# Tuning a nanobody against a RES domain-containing protein

The starting design was a nanobody (VHH) set against the helices and neighboring loops of a RES domain-containing protein from a Bacteroidota bacterium.

Target sequence: MYVTVKIYRLAKTTYINDLSGEGSSMYSGRWNRQGDALLYFSEHLSLCVLELLTRINYEFLATDYSFIEAEVPSSLILALKNPESISEKWRSYPPISDTKDYGSYWIENNKTLCLAVPSAVLPDENNILVNPNHPRFSELKIIKKSVLDIDSRVL

Starting nanobody: EVQLQASGGGLVQAGGSLRLSCAASGRTLSRSILAWFRQAPGKEREFVTAINWDSGSTSYTDSVKGRFTISRDNAKNTVYLEMNSLKPEDTAVYYCATRFSGLKESLSDEETYMYWGQGTQVTVSS

Structure prediction before any mutation:
Amino acid sequence: MYVTVKIYRLAKTTYINDLSGEGSSMYSGRWNRQGDALLYFSEHLSLCVLELLTRINYEFLATDYSFIEAEVPSSLILALKNPESISEKWRSYPPISDTKDYGSYWIENNKTLCLAVPSAVLPDENNILVNPNHPRFSELKIIKKSVLDIDSRVL
Amino acid sequence: EVQLQASGGGLVQAGGSLRLSCAASGRTLSRSILAWFRQAPGKEREFVTAINWDSGSTSYTDSVKGRFTISRDNAKNTVYLEMNSLKPEDTAVYYCATRFSGLKESLSDEETYMYWGQGTQVTVSS
């Protein structure tokens, strides 16, 4: 019996259909190095929005963002329970090499489709990293795609 | 995906020697620690030794220092455990395992190891 979990991805509408991870491979992030193809999901759509607001000026949060709601088998998610085991500074800005190296290690080992990591923004919740080159990537099932509709008072 | 194959176990008299191999396949071992653990009958599995694949740095539990040597062969993606001056208390199933090298937890913390090989039996007769 499969248990599935819902995960969410937020991106500019022009890029939302690109599930290659090419965008992330052009830049390093907290959990990846340049050259690592990676898709950034969160366990909640609201967390996606919160994460986005750390990267863009709220005045430019326009209606040109879209989200994907997807399901993945829970058995294909590896959880990093204690990011402090890598570094007590795992939440620092800018991101440090220690977490980038762990992400590259996970991608290269390719054991699981997904890696759940605590959000540096809101550590009680997880971001869900997805390896688009994993042989079981087709088990990520898109349930819904929509233009993000969020109240302008959040801005 | 990394697959680990441990081999080289057997029956040996006390004072004898054995060489274990742990062959890794599927992926590079960069950023990895490879370790040997052992489990004697009726006992919990315990850490024996580890090597950092990138740096070559090694660590040993006290009871095997001076008798066991861990090494690696980059070309064969293989880690070796040379066991000398074997004692009956070395009798165990020996397991190789690998983890991310950047973790701060003790090398003995089994939960930090992502891949485990099948064990190989070492029996030291008195």

All structures and outcomes were predicted computationally, not measured by experiment. Residues are numbered sequentially along each chain, without an antibody numbering scheme.

In the binder's CDR1 loop, Arg27 rested on target Asn109, while Arg31 formed salt bridges with target Asp101 and Glu108, close to the like charge of target Arg33. In CDR3, Phe100 lay against target Asp101, Tyr102 and Tyr105. Binder Lys104 and Glu105 hydrogen-bonded to target Ser85, and binder Met114 and Tyr115 met target Asn109 and Lys111.

## 1. Glu105Asp

Glu105Asp was favored by the calculation and carried forward. The shorter CDR3 side chain kept its hydrogen bond to target Ser85 but no longer packed there. Binder Ser32 gained a hydrogen bond to target Tyr105, while losses included the salt bridge from binder Arg31 to target Asp101. These mixed changes did not clearly explain the gain.

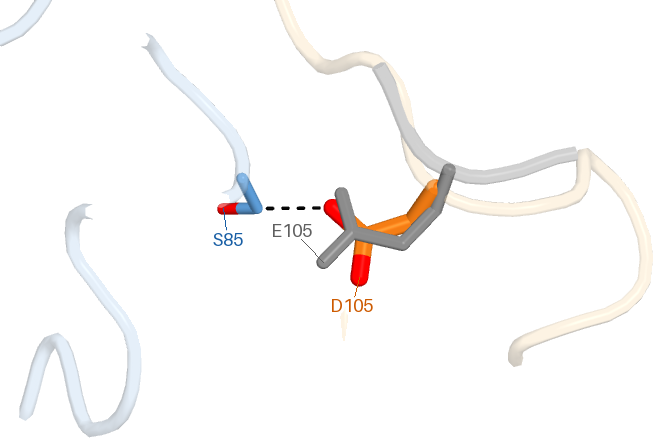
Glu105Asp beside target Ser85, with the old side chain gray, the new one orange and the target residue blue. The close-ups each come from a single predicted structure, whose polar contacts are dashed; only those that persist from model to model count as bonds in the text.

## 2. Leu103Phe

The predicted effect of Leu103Phe was positive. Leucine at this CDR3 position had rested only on target Tyr102, whereas phenylalanine also reached Leu80, Ser85 and Ile86. The broad ring probably covered this largely hydrophobic patch more fully. The mutation joined Glu105Asp in the best design so far.

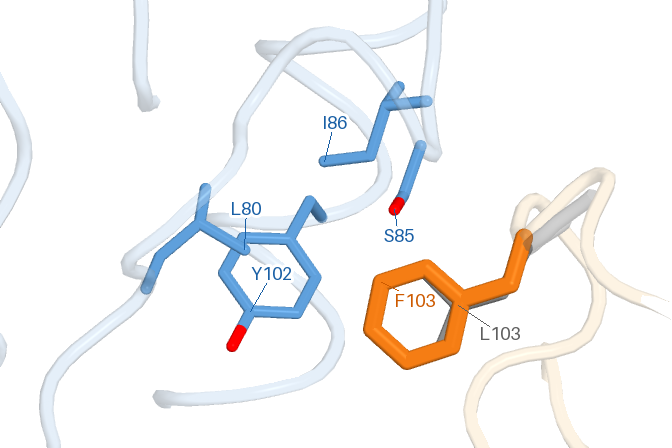
Leu103Phe with target Leu80, Ser85, Ile86 and Tyr102.

## 3. Ser32Ala + Arg99Gly

Ser32Ala + Arg99Gly was computed to be strongly unfavorable, and the candidate could not be placed reliably on the target. Both original residues only grazed target Tyr105, so direct contacts explained little. Glycine may have loosened CDR3, but neither mutation was tested alone.

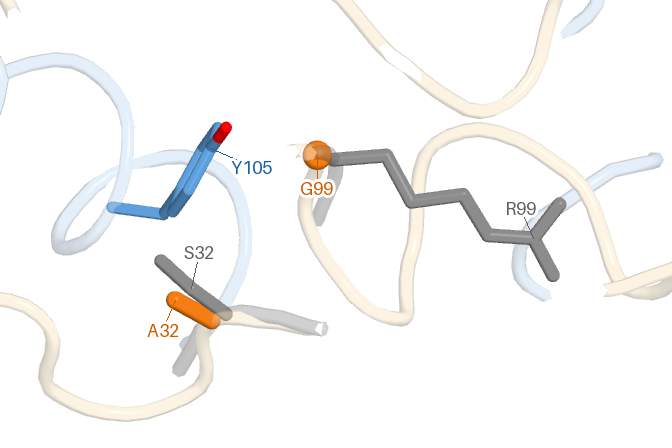
Ser32Ala + Arg99Gly laid onto the earlier pose, near target Tyr105.

## 4. Arg31Tyr + Phe100Met

With Arg31Tyr + Phe100Met, predicted affinity was far lower, and no dependable binding geometry emerged. Binder Arg31 had paired with target Asp101 and Glu108, and binder Phe100 had lain against target Ile86, Asp101, Tyr102 and Tyr105. Losing the charge, the ring at position 100, or both could have been responsible.

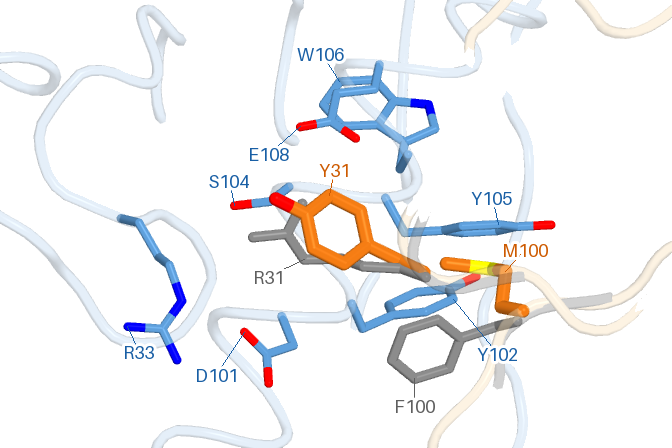
Arg31Tyr + Phe100Met laid onto the earlier pose, with target Asp101, Tyr102, Tyr105 and Glu108.

## 5. Phe103Met

Phe103Met was computed to be roughly neutral. Methionine only brushed the patch that the ring had covered, but other contacts shifted, and binder Met114 reached target Leu78. Such gains may have offset the losses. The best design so far retained phenylalanine.

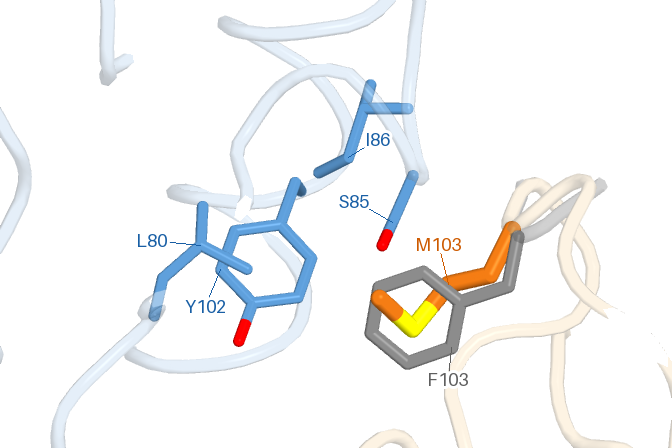
Phe103Met with target Leu80, Ser85, Ile86 and Tyr102.

## 6. Phe103Gly

The calculation strongly disfavored Phe103Gly and left its placement uncertain. Glycine offered no side chain to cover target Leu80, Ile86 and Tyr102, and it may also have made the loop too flexible.

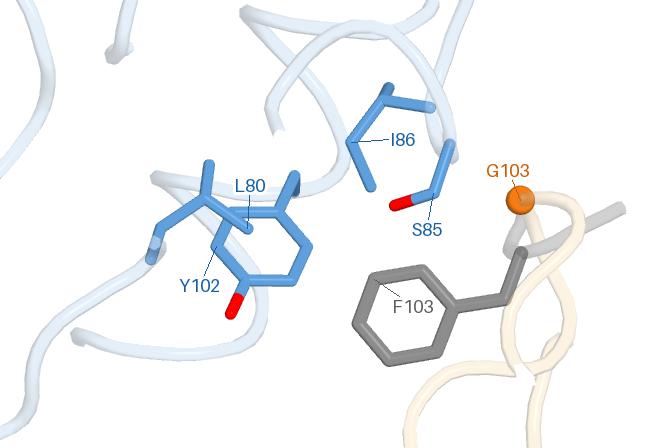
Phe103Gly beside target Leu80, Ser85, Ile86 and Tyr102.

## 7. Ser30Leu + Phe100Gln

Ser30Leu + Phe100Gln had a large negative predicted effect, with no reliable complex. Leucine could not reproduce the hydrogen bond from binder Ser30 to target Glu108, and glutamine put a polar amide where a ring had met target Tyr102 and Tyr105. Their separate costs remained unknown.

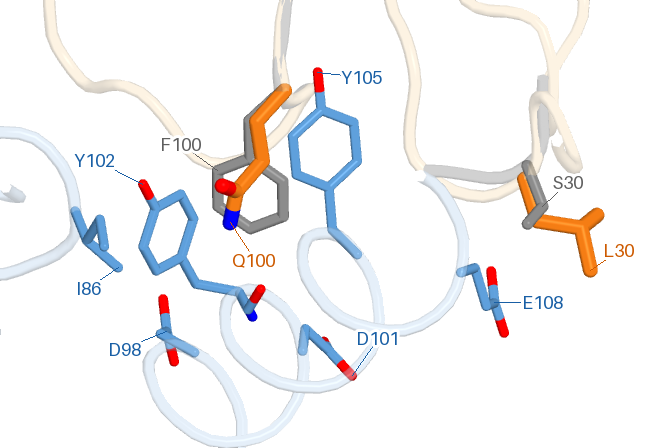
Ser30Leu + Phe100Gln laid onto the earlier pose, with target Ile86, Tyr102, Tyr105 and Glu108.

## 8. Phe103Ser + Met114Tyr

Predicted affinity was much lower for Phe103Ser + Met114Tyr. The small, polar serine scarcely reached target Ser85 and Ile86. Binder Tyr114 kept the backbone hydrogen bond to target Lys111 and lay against Leu78, Tyr105 and Asn109. Reduced hydrophobic coverage at position 103 would fit the glycine result, although the tyrosine may also have contributed.

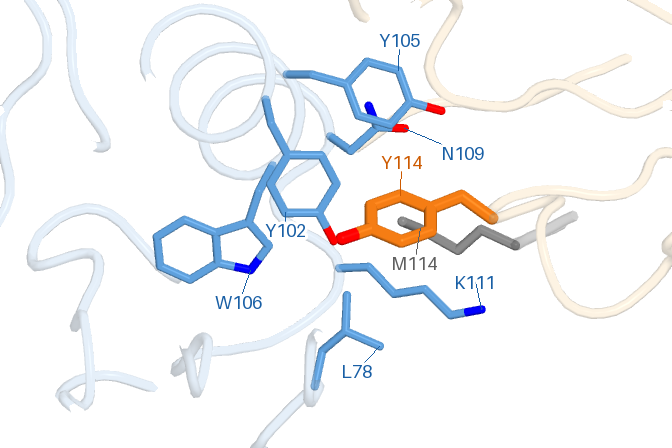
Met114Tyr with target Leu78, Tyr105, Asn109 and Lys111.

## 9. Gly102Leu + Lys104Arg

Gly102Leu + Lys104Arg was heavily disfavored by the calculation, which found no convincing arrangement. Binder Gly102 had skimmed target Ser85 and Ile86, while binder Lys104 had bonded to Ser85, backbone to backbone, and leaned on Ile86. Added bulk at either position may have disturbed this stretch of CDR3.

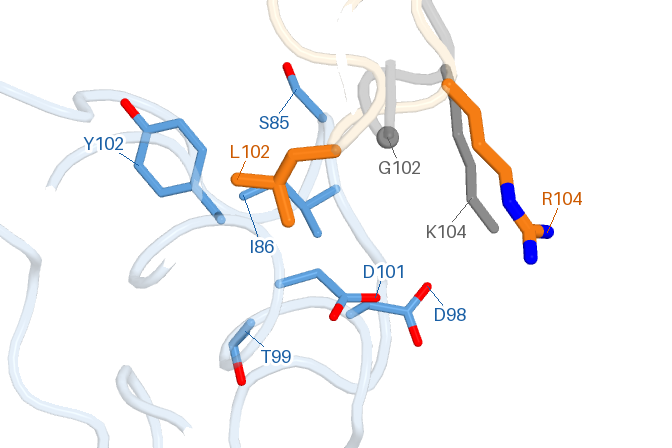
Gly102Leu + Lys104Arg laid onto the earlier pose, with target Ser85, Ile86, Asp98 and Tyr102.

## 10. Gly102Ala

The predicted effect of Gly102Ala was strongly negative, and the binder's position was unresolved. Glycine's faint contacts did not account for this. Sensitivity to a single methyl group suggested either very little room or a backbone conformation that suits only glycine.

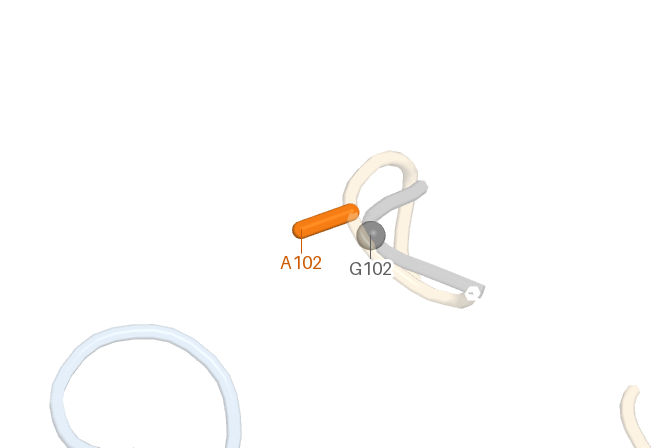
Gly102Ala, with no target residue close enough to be drawn.

## 11. Arg31Tyr

On its own, Arg31Tyr was computed to be highly unfavorable. Tyrosine lay against target Asp101, Ser104, Tyr105 and Glu108 but could not form arginine's salt bridges. Binder Thr28 and Ser30 also lost contacts with target Glu108. Packing apparently could not replace charge pairing along this helix.

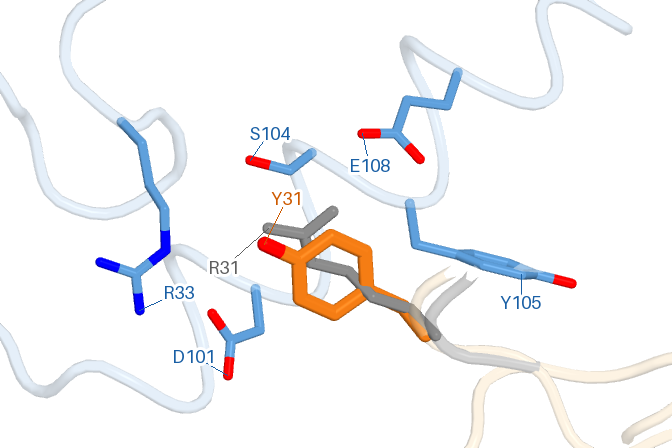
Arg31Tyr with target Arg33, Asp101, Ser104, Tyr105 and Glu108.

## 12. Lys104Ser

Lys104Ser gave far lower predicted affinity and no trustworthy placement. Serine could in principle have kept the backbone hydrogen bond to target Ser85. The result therefore pointed to lysine's side chain, perhaps its reach to target Ile86 or its positive charge.

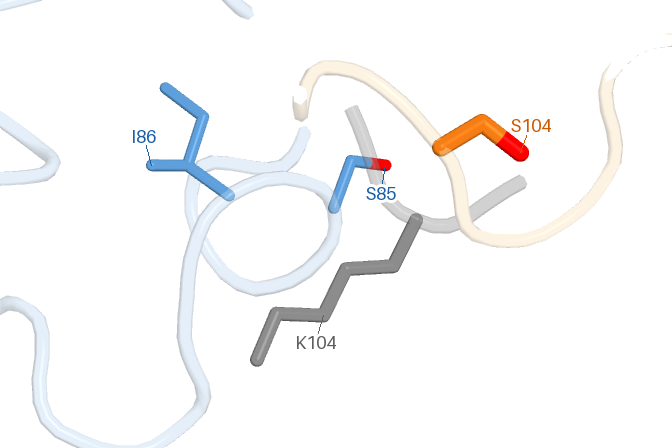
Lys104Ser laid onto the earlier pose, beside target Ser85 and Ile86.

## 13. Phe103Tyr

Phe103Tyr was strongly disfavored by the calculation, and its binding geometry was uncertain. The only addition was a hydroxyl, which may have been too polar or too bulky for the patch around target Leu80 and Ile86, where nonpolar methionine had been tolerated.

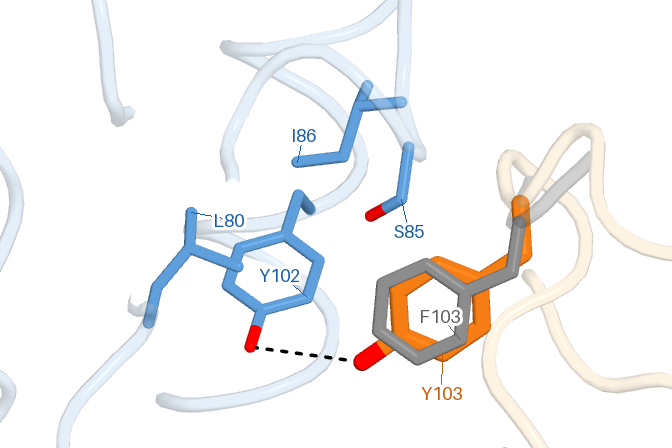
Phe103Tyr with target Leu80, Ser85, Ile86 and Tyr102.

## 14. Ser32Asp + Tyr115Asn

Predicted affinity was higher with Ser32Asp + Tyr115Asn. In CDR1, Asp32 hydrogen-bonded to and rested against target Tyr105, which serine had hardly touched; a carboxylate is a good partner for a tyrosine hydroxyl. In CDR3, Asn115 exchanged packing against target Asn109 and Lys111 for a hydrogen bond to Asn109. Binder Arg27 also engaged target Tyr105 and Glu108, as binder Thr28 and Ser30 released Glu108. Both mutations were carried forward, their individual contributions unresolved.

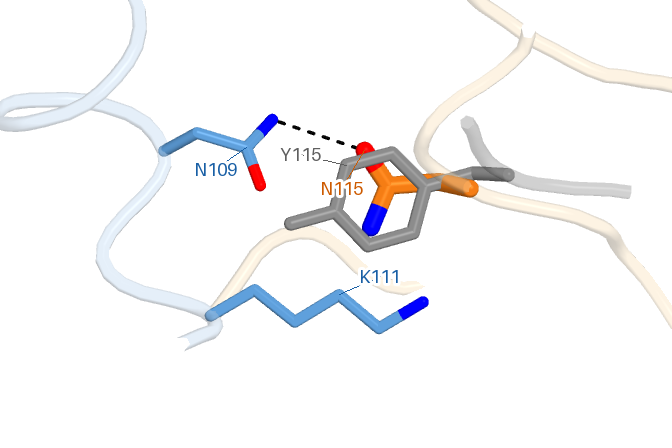
Tyr115Asn with target Asn109 and Lys111.

## 15. Arg99Gln

Arg99Gln was computed to be favorable and entered the best design so far. Like arginine, glutamine at this CDR3 position only grazed target Tyr105, so the benefit was probably indirect. Binder Arg27 gained a hydrogen bond to target Asn109, and binder Arg31 gained one to the backbone of target Ser104 while giving up its salt bridge with Asp101.

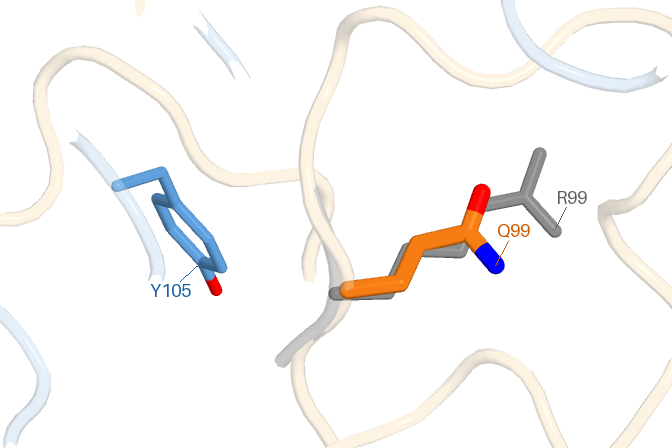
Arg99Gln near target Tyr105.

## 16. Arg31Met + Phe100Met

For Arg31Met + Phe100Met, the predicted effect was sharply negative, and no credible complex formed. Methionine could supply neither arginine's polar contacts with target Ser104 and Glu108 nor phenylalanine's flat face against target Tyr102 and Tyr105. Either loss may have mattered.

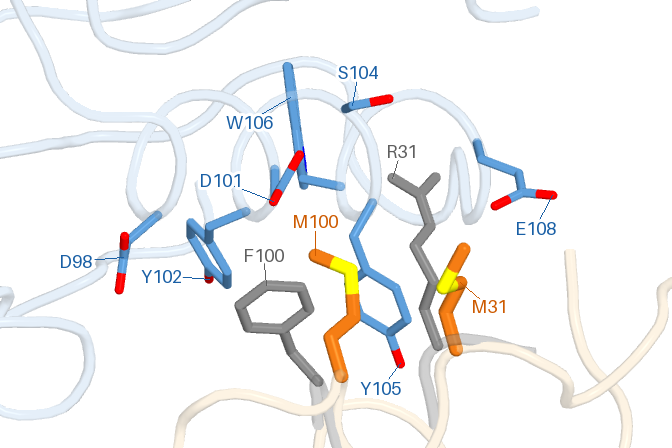
Arg31Met + Phe100Met laid onto the earlier pose, with target Tyr102, Ser104, Tyr105 and Glu108.

## 17. Gly102Asp

The calculation strongly disfavored Gly102Asp and could not settle its placement. Glycine had made only glancing contact with target Ser85 and Ile86. Repulsion from target Asp101 was possible, but the similar result with alanine suggested that the loop tolerated side chains poorly here.

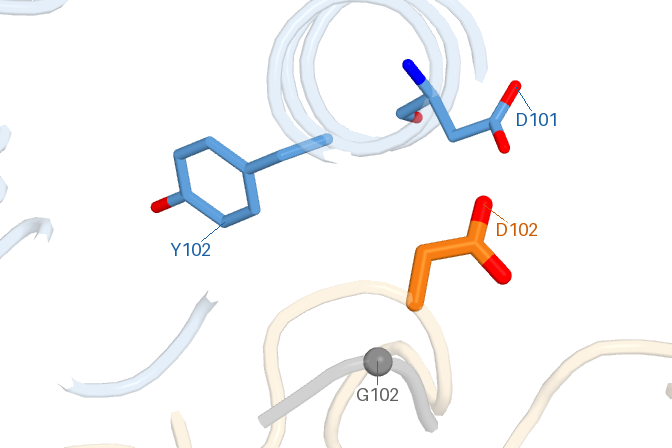
Gly102Asp laid onto the earlier pose, near target Asp101 and Tyr102.

## The final design and what the target wants

Candidate 15 was the best overall, carrying Ser32Asp + Arg99Gln + Leu103Phe + Glu105Asp + Tyr115Asn. Its predicted affinity was far higher than that of the start, and its interface was modelled with confidence.

Final nanobody: EVQLQASGGGLVQAGGSLRLSCAASGRTLSRDILAWFRQAPGKEREFVTAINWDSGSTSYTDSVKGRFTISRDNAKNTVYLEMNSLKPEDTAVYYCATQFSGFKDSLSDEETYMNWGQGTQVTVSS

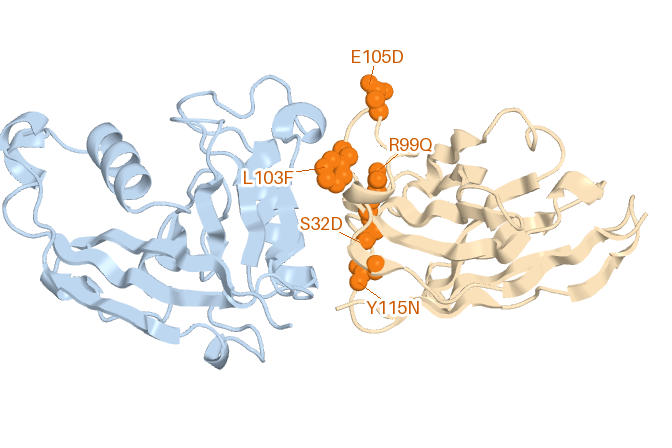
The final complex, with the target pale blue, the binder pale orange and side chains that differ from the start as orange spheres.

The predictions favor a nonpolar center in CDR3. Binder Phe103 covered target Leu80, Ser85, Ile86 and Tyr102, and methionine served about as well. Binder Phe100 and Met114 both met target Tyr102 and Tyr105, although neither was mutated alone.

Around this center, they favor matched polar groups: binder Arg31 for target Ser104 and Glu108, binder Arg27 and Asp32 for target Tyr105, and binder Asn115 for target Asn109. Binder Lys104 held the backbone of target Ser85 and paired with Asp98, while binder Glu111 paired with target Lys81. Gln99 and Asp105 were preferred to the binder's original residues for less evident reasons.

The predictions argue against adding a side chain at binder position 102, placing glycine or tyrosine at 103, and replacing Arg31 with tyrosine or Lys104 with serine. Binder Phe100 is also best retained, since every combination that replaced it was computed to be strongly unfavorable.